# Side-chain replacements in a nanobody against Sfum_3631

The target was the putative bacterial regulatory protein Sfum_3631.

Target sequence: MEVKLLNIGFGNTVIANRVIAIVSPASAPMKRLKEDARQANKLIDATMGRRTRAIIVTDSDHIILSGVQAETIAQRLLTEGGVRDVNLLKQAKD

Starting nanobody, numbered sequentially along the chain: QVQLVESGGGVVQPGRSLRLSCAASGFIYSIDAMGWYRQAPGKQRELVASIRIIVDETNYADSVKGRFTISRDNSKNTMYLQMNSLKPEDTAVYYCATSDSDVFEPDDEIHWGQGTQVTVSS

Structure prediction before any mutation:
């Protein structure tokens, strides 16, 4: 099984196919989402102290805070050259 | 809207302590950061201490680290600034501040209190 990593800033990554949603952090419903995840020990702060610019929802109900804008993370997830072509990516990086 | 009321300012001798309070009321549900700014005469307003509400992370200006402690009491919607080992250069008007973003940045819409005077003099 090939695994794709999604860059979410500051050297942090998430397994791309475990991502359910990438949302902007502005609003009271998003505050409740973060609070619920914190209480369940499922809140991951990957902002390195920067302002949260994206909230990443995973299939395990973990909530990851990123300092990278939601639009940018979504673009990285949708990169042409195929999310499923890990061998091409390995060759390019090697 | 959000209403912020500061208290606890005053005149003290160097080396003494003060505790500032900030009571928040109104539409407080969207507040994601709280903090204290100060403005000395002839200077720009500067961030002194802040709390990111959800992750409960505190940050301090270098000039106050080890001397000031920010805290809050969720049951009373109140934030505090404990100021120890006060110096004459801490003399300023101190403002309570809140933001709907979780970190204060220059372009944010910040909600301000009226300010409370702190004077440290011999």
């Amino acid at each position: 099984m090939e695994v794709k990593l999604l860059n979410i800033g500051f050297g942090n990554t998430v397994i791309a196919n475990r991502v359910i949603a990438i949302v902007s952090p502005a609003s009271a419903p998003m505050k409740r989402l973060k609070e619920d995840a914190r209480q369940a020990n499922k809140l991951i702060d990957a902002t390195m102290g920067r302002r949260t610019r994206a909230i990443i929802v995973t299939d395990s109900d973990h909530i990851i805070l990123s300092g990278v804008q939601a639009e940018t993370i979504a673009q990285r997830l949708l990169t042409e050259g195929g999310v499923r072509d890990v061998n091409l990516l390995k060759q390019a990086k090697d | 809207q959000v209403q912020l009321v500061e208290s606890g300012g005053g005149v003290v001798q160097p080396g003494r302590s003060l505790r500032l309070s900030c009571a928040a009321s109104g539409f407080i549900y969207s507040i994601d950061a709280m903090g204290w700014y100060r403005q000395a005469p002839g200077k720009q307003r500067e961030l002194v201490a802040s709390i990111r509400i959800i992750v409960d992370e505190t940050n301090y200006a270098d000039s106050v680290k080890g001397r000031f402690t920010i805290s809050r009491d969720n049951s009373k919607n109140t934030m505090y600034l404990q100021m120890n080992s006060l110096k004459p250069e801490d003399t300023a008007v101190y403002y309570c501040a809140t933001s709907d973003s979780d970190v204060f940045e220059p372009d944010d819409e910040i909600h301000w209190g009226q300010g409370t005077q702190v004077t440290v003099s011999s």

All structures and binding outcomes here were predicted by computation, and none was measured.

## CDR3 and the neighbouring loops

As for the binder replacements S101P and D102I, predicted binding ended up worse than for the starting design. In CDR3, S101 had hydrogen-bonded to and rested against target R51, and D102 had done likewise with target T52. The variant could not be placed reliably, but neither new side chain can form hydrogen bonds, a plausible cost.

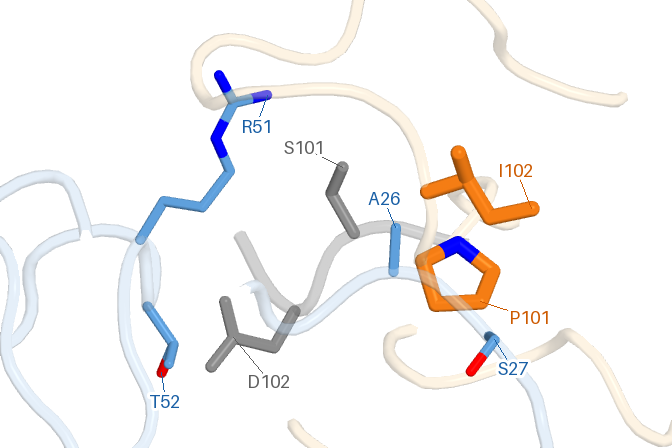
S101P and D102I overlaid on the earlier pose, with old side chains gray, new ones orange and target residues, including R51 and T52, blue. Each close-up shows one of several predicted models, with close polar atoms joined by dashes; the text goes by what most predictions agree on, which may be fewer bonds.

For V55T with V103E, the short answer was worse predicted binding. V55 in CDR2 had grazed target R38, L43, D45 and L65, while V103 in CDR3 had lain against target R51. No dependable pose emerged, so a penalty for making these nonpolar contacts polar was only an inference.

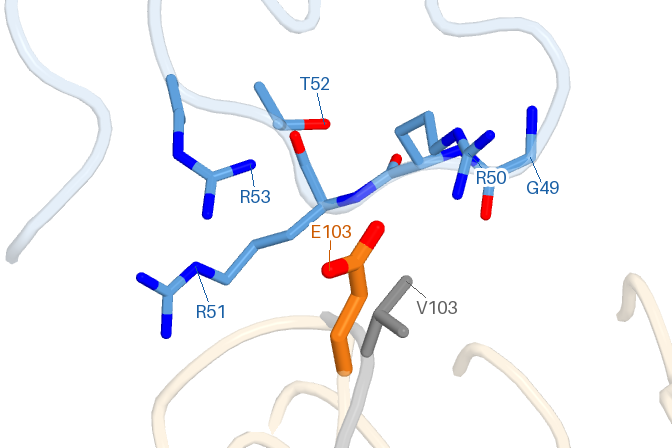
V103E overlaid on the earlier pose, near target R50, R51 and R53.

Set against the running best, the R52F and S101Y variant was inferior in predicted binding. Binder R52 had formed a salt bridge with target D45 and a hydrogen bond to target T47. Although the new geometry was uncertain, phenylalanine could supply neither, and tyrosine may have crowded target R51.

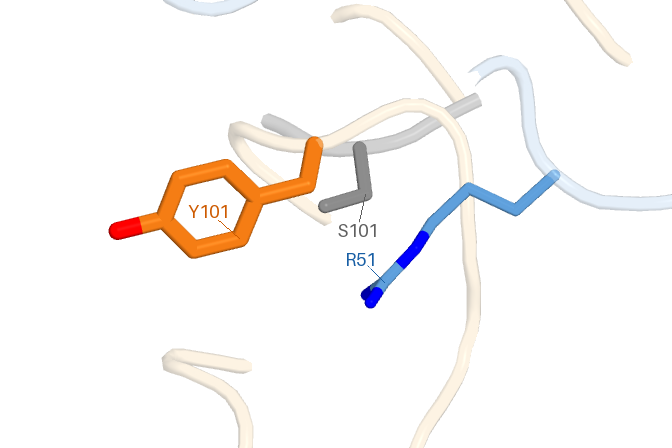
S101Y overlaid on the earlier pose, beside target R51.

Introducing I28A and S101I lowered predicted binding and left the pose unresolved. Alanine shortened a CDR1 side chain that had only brushed target K31, and isoleucine removed the serine hydroxyl beside target R51. Either could have been responsible.

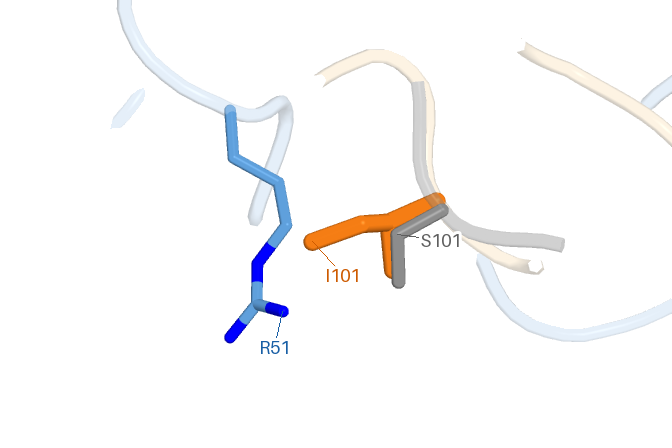
S101I overlaid on the earlier pose, beside target R51.

With D102Y and E105Y, the binder ended up worse in computed binding. E105 had lain along target R51 and formed salt bridges with target R51 and R53. The new contacts were uncertain, but exchanging carboxylates for bulky neutral rings probably suited this basic patch poorly.

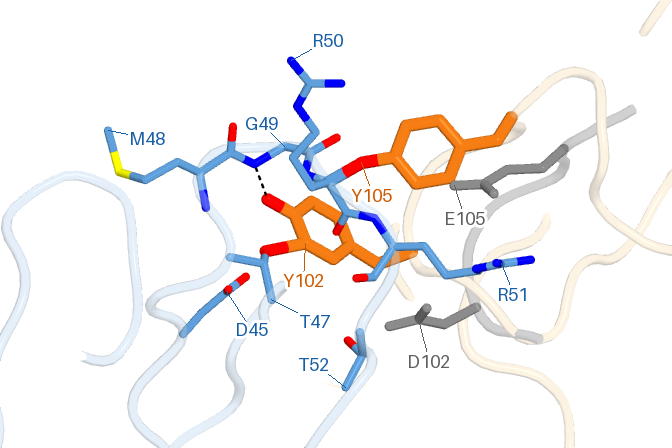
D102Y and E105Y, with target residues including R50, R51 and T52.

The verdict on D32G with E105Y was weaker predicted binding, without a trustworthy pose. D32 in CDR1 had formed a salt bridge with target K34, so this variant withdrew negative charge from that lysine as well as from the target arginines.

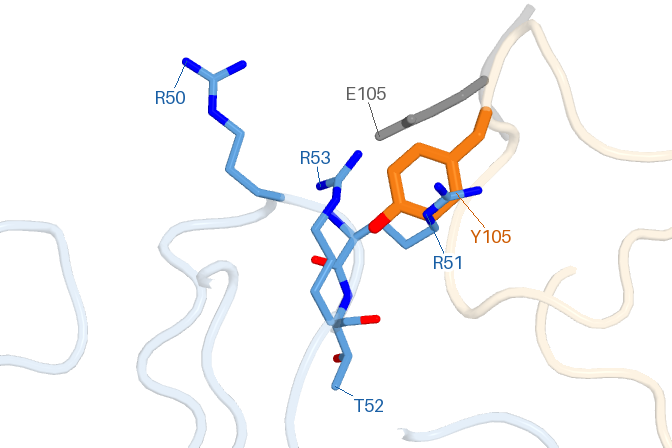
E105Y overlaid on the earlier pose, near target R51 and R53.

Compared with the running best, R52E with V103W gave inferior modelled binding. The binder's placement was unclear, but glutamate would be expected to repel target D45, which arginine had attracted. Tryptophan may also have been too large for valine's place against target R51.

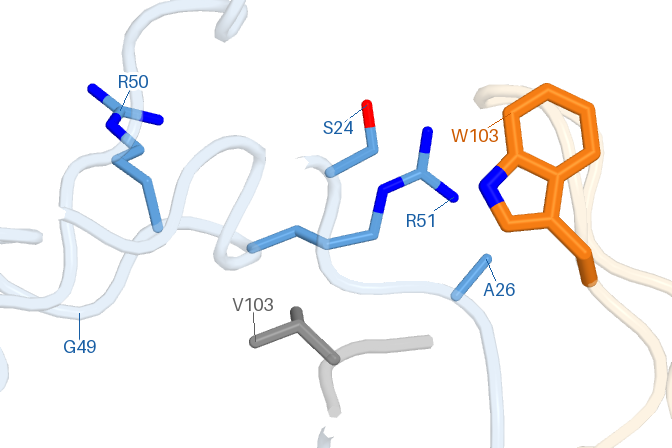
V103W overlaid on the earlier pose, near target G49, R50 and R51.

Introducing Y29F and V103I reduced predicted binding. Y29 in CDR1 had made a backbone hydrogen bond to target K31, and V103 had leaned on target R51. Both replacements were conservative, and with no reliable new pose, the contacts did not explain the decline.

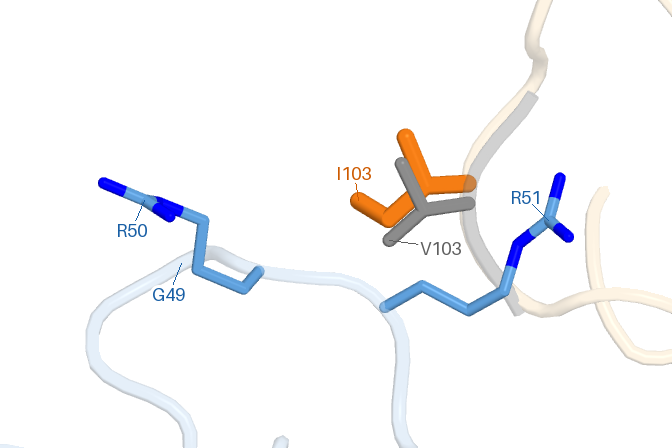
V103I, with target G49, R50 and R51.

## The contacts around target K31, D45 and T52

As for E57A with D102S, expected binding ended up worse, and the pose was undetermined. Alanine removed a negative charge close to target D45, in principle a relief. Any benefit may have been outweighed if the shorter serine could not reproduce the hydrogen bonds from binder D102 to target T52, including its backbone.

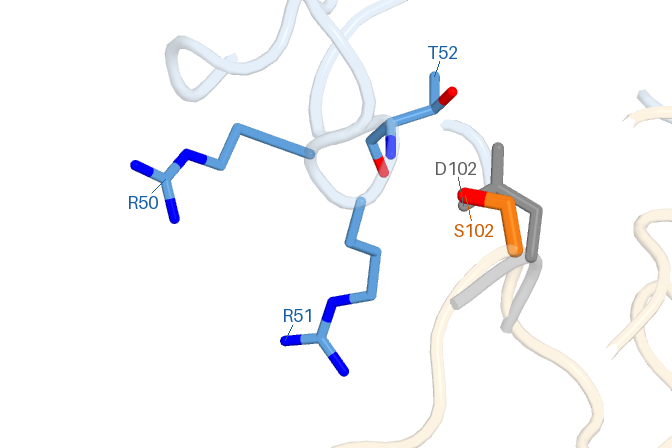
D102S overlaid on the earlier pose, near target R50, R51 and T52.

For Y29F with V55I, the short answer was little predicted change. I55 settled against target D45 and L65, which valine had only grazed, while F29 lost the backbone hydrogen bond and merely brushed target A28 and K31. The effects may have cancelled, or both may have been small. The starting design remained the running best.

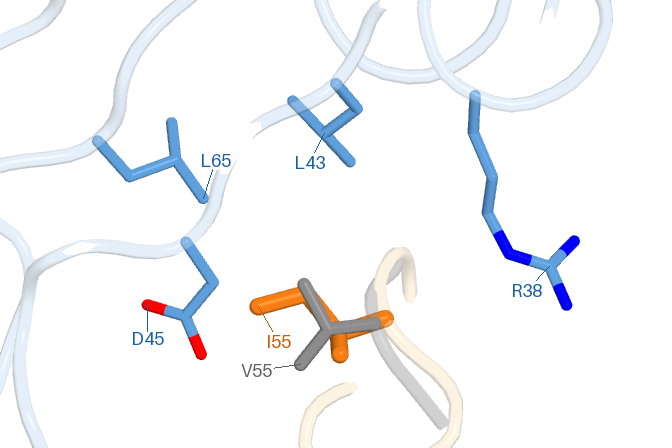
V55I, with target R38, L43, D45 and L65.

Against the running best, the Y29K and D32A variant was predicted to be inferior. It had no convincing pose, but it removed the acidic partner of target K34 and added positive charge near target K31. Both plausibly made CDR1 less suited to these lysines.

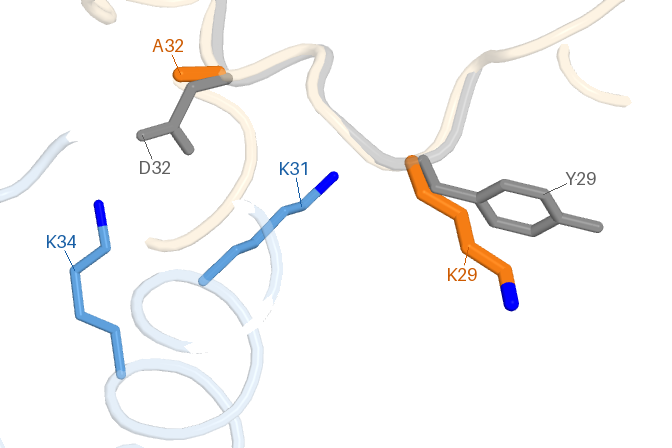
Y29K and D32A overlaid on the earlier pose, near target K31 and K34.

Introducing Y29F and R52P lowered computed binding and left the complex poorly defined. Proline could not replace the arginine's bonds to target D45 and T47, and might have distorted CDR2. It was the likelier cause, since Y29F had been tolerated alongside V55I.

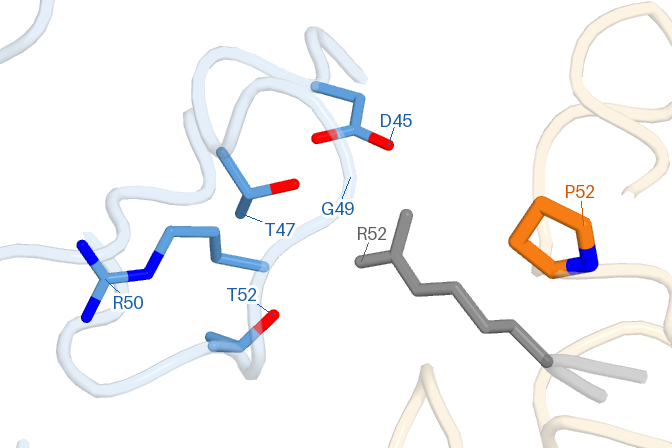
R52P, with target residues including D45, T47 and R50.

With Y29F and D102E, predicted binding ended up worse. Glutamate kept the charge of D102 but added a methylene group, suggesting that hydrogen bonding to target T52 depended on reach. The uncertain pose and the accompanying Y29F kept that reading tentative.

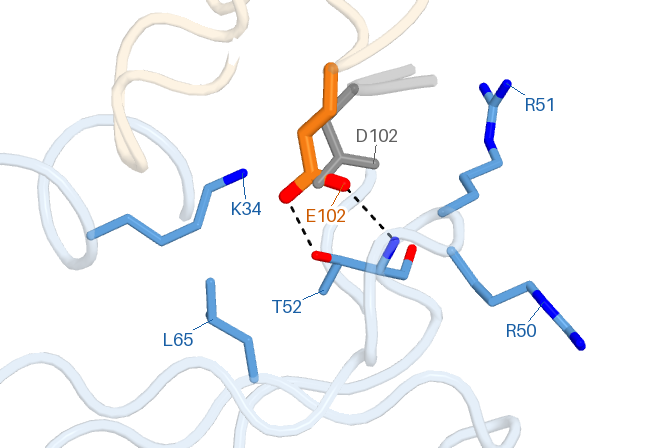
D102E, with target residues including K34, R51 and T52.

In brief, S101T with E105R was predicted to weaken binding. Threonine kept a hydroxyl, whereas arginine reversed the charge that had paired with target R51 and R53. Repulsion was a reasonable explanation, though no reliable structure confirmed it.

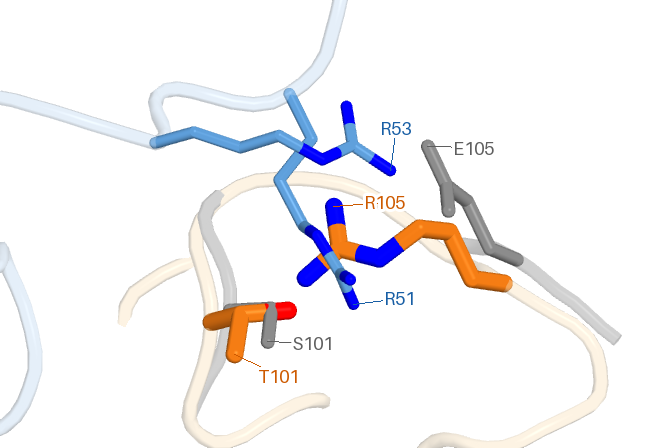
S101T and E105R overlaid on the earlier pose, near target R51 and R53.

## CDR1 and the edges of the interface

Set beside the running best, D32W with V55N proved inferior in modelled binding and could not be positioned with confidence. Tryptophan gave up the salt bridge to target K34, and asparagine may have been too polar for the surface near target L43 and L65.

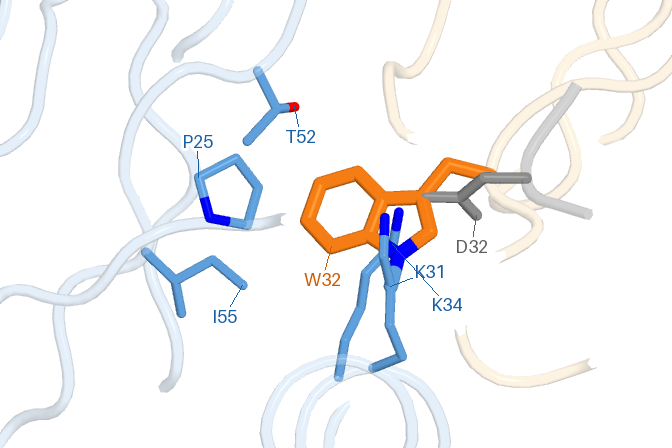
D32W, with target residues including K31 and K34.

Introducing Y29G and I110N raised predicted binding greatly. G29 lost the backbone hydrogen bond to target K31 and only skimmed target A28 and K31, but the neighbouring binder residue S30 now rested against target A28. Position 110 in CDR3 made no persistent target contact before or after.

Glycine's small size and flexible backbone may have let CDR1 settle differently, while asparagine may have acted indirectly on the shape of CDR3. The contacts alone did not account for so large a gain, and neither replacement could be credited separately. Both were carried forward in the new running best.

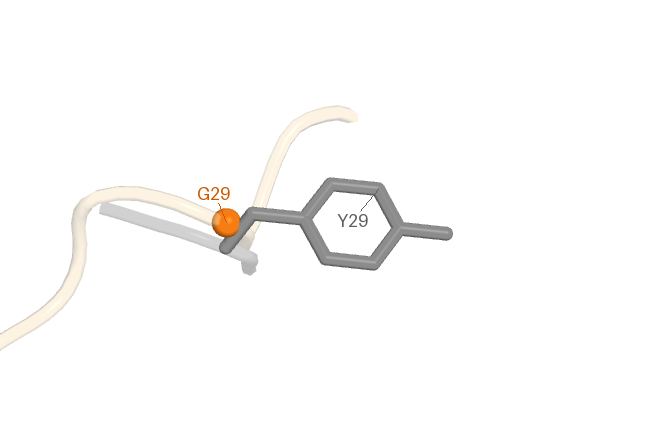
Y29G, with no target residue close enough to be drawn.

As for V55L with S101E, the binder ended up with better predicted binding. In the running best, V55 had lain against target D45, and the longer leucine reached target L65 as well, adding nonpolar contact. E101 rested against target R51 as serine had; its charge may have suited that basic patch, although no salt bridge appeared.

Elsewhere, binder R52 gained a hydrogen bond to the backbone of target R50, and binder I54 gained packing against target R38. The share due to each replacement was unknown, and both joined the running best.

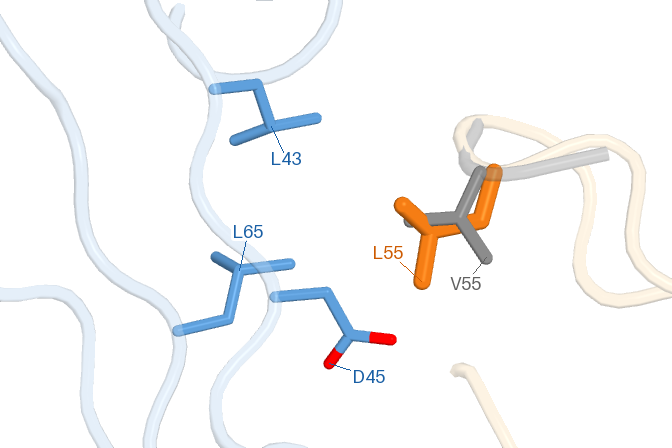
V55L, with target L43, D45 and L65.

For S30D with F104Y, the short answer was far worse predicted binding. S30 had sat against target A28, and F104 in CDR3 had made only glancing contact with target R51. A carboxylate beside alanine may have been costly to desolvate, or the added tyrosine hydroxyl may have disturbed CDR3. Without a credible pose the cause stayed open, and neither replacement was kept.

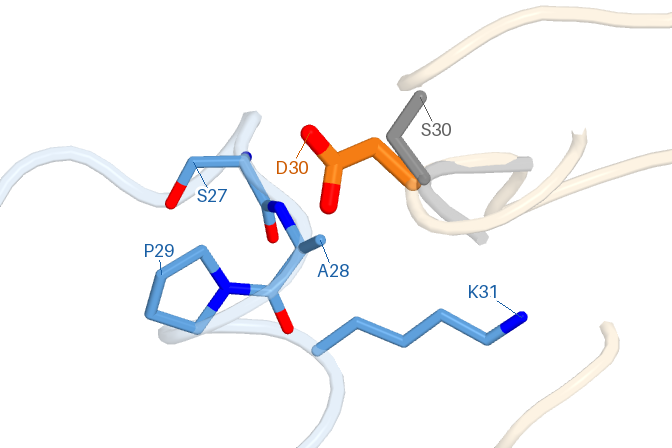
S30D overlaid on the earlier pose, near target S27, A28, P29 and K31.

## The whole interface

The best design overall carried Y29G, V55L, S101E and I110N. It was predicted to bind far better than the start, with moderate confidence in its modelled interface.

Final sequence: QVQLVESGGGVVQPGRSLRLSCAASGFIGSIDAMGWYRQAPGKQRELVASIRIILDETNYADSVKGRFTISRDNSKNTMYLQMNSLKPEDTAVYYCATSDEDVFEPDDENHWGQGTQVTVSS

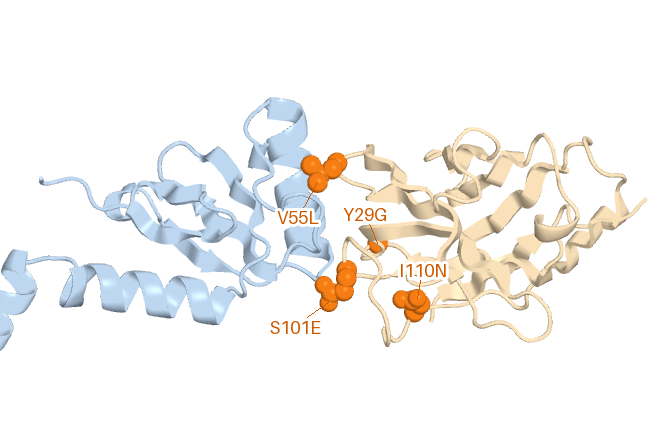
The final complex, with the target pale blue, the binder pale orange and side chains that differ from the start as orange spheres.

The predictions favored an acidic CDR3 facing the target's arginines. Binder E105 paired with target R51 and R53, D108 paired with target R51, and the short D102 hydrogen-bonded to target T52. Binder E101 and the compact V103 supplied packing against target R51.

In CDR2, they favored the positive R52 opposite target D45 and T47, and nonpolar side chains nearby: I54 against the target helix from K31 to R38, and L55 reaching target L65. In CDR1, they favored the acidic D32 opposite target K34 and the small, neutral S30 against target A28, with glycine at binder position 29 accompanied by asparagine at 110 in CDR3.

The predictions disfavored variants that removed or reversed the charge at binder positions 32, 52 or 105, replaced D102 or V103 even conservatively, put threonine or asparagine at 55, or combined S30D with F104Y. Because every replacement came with a partner, these preferences were firmer for the pairs than for any single position.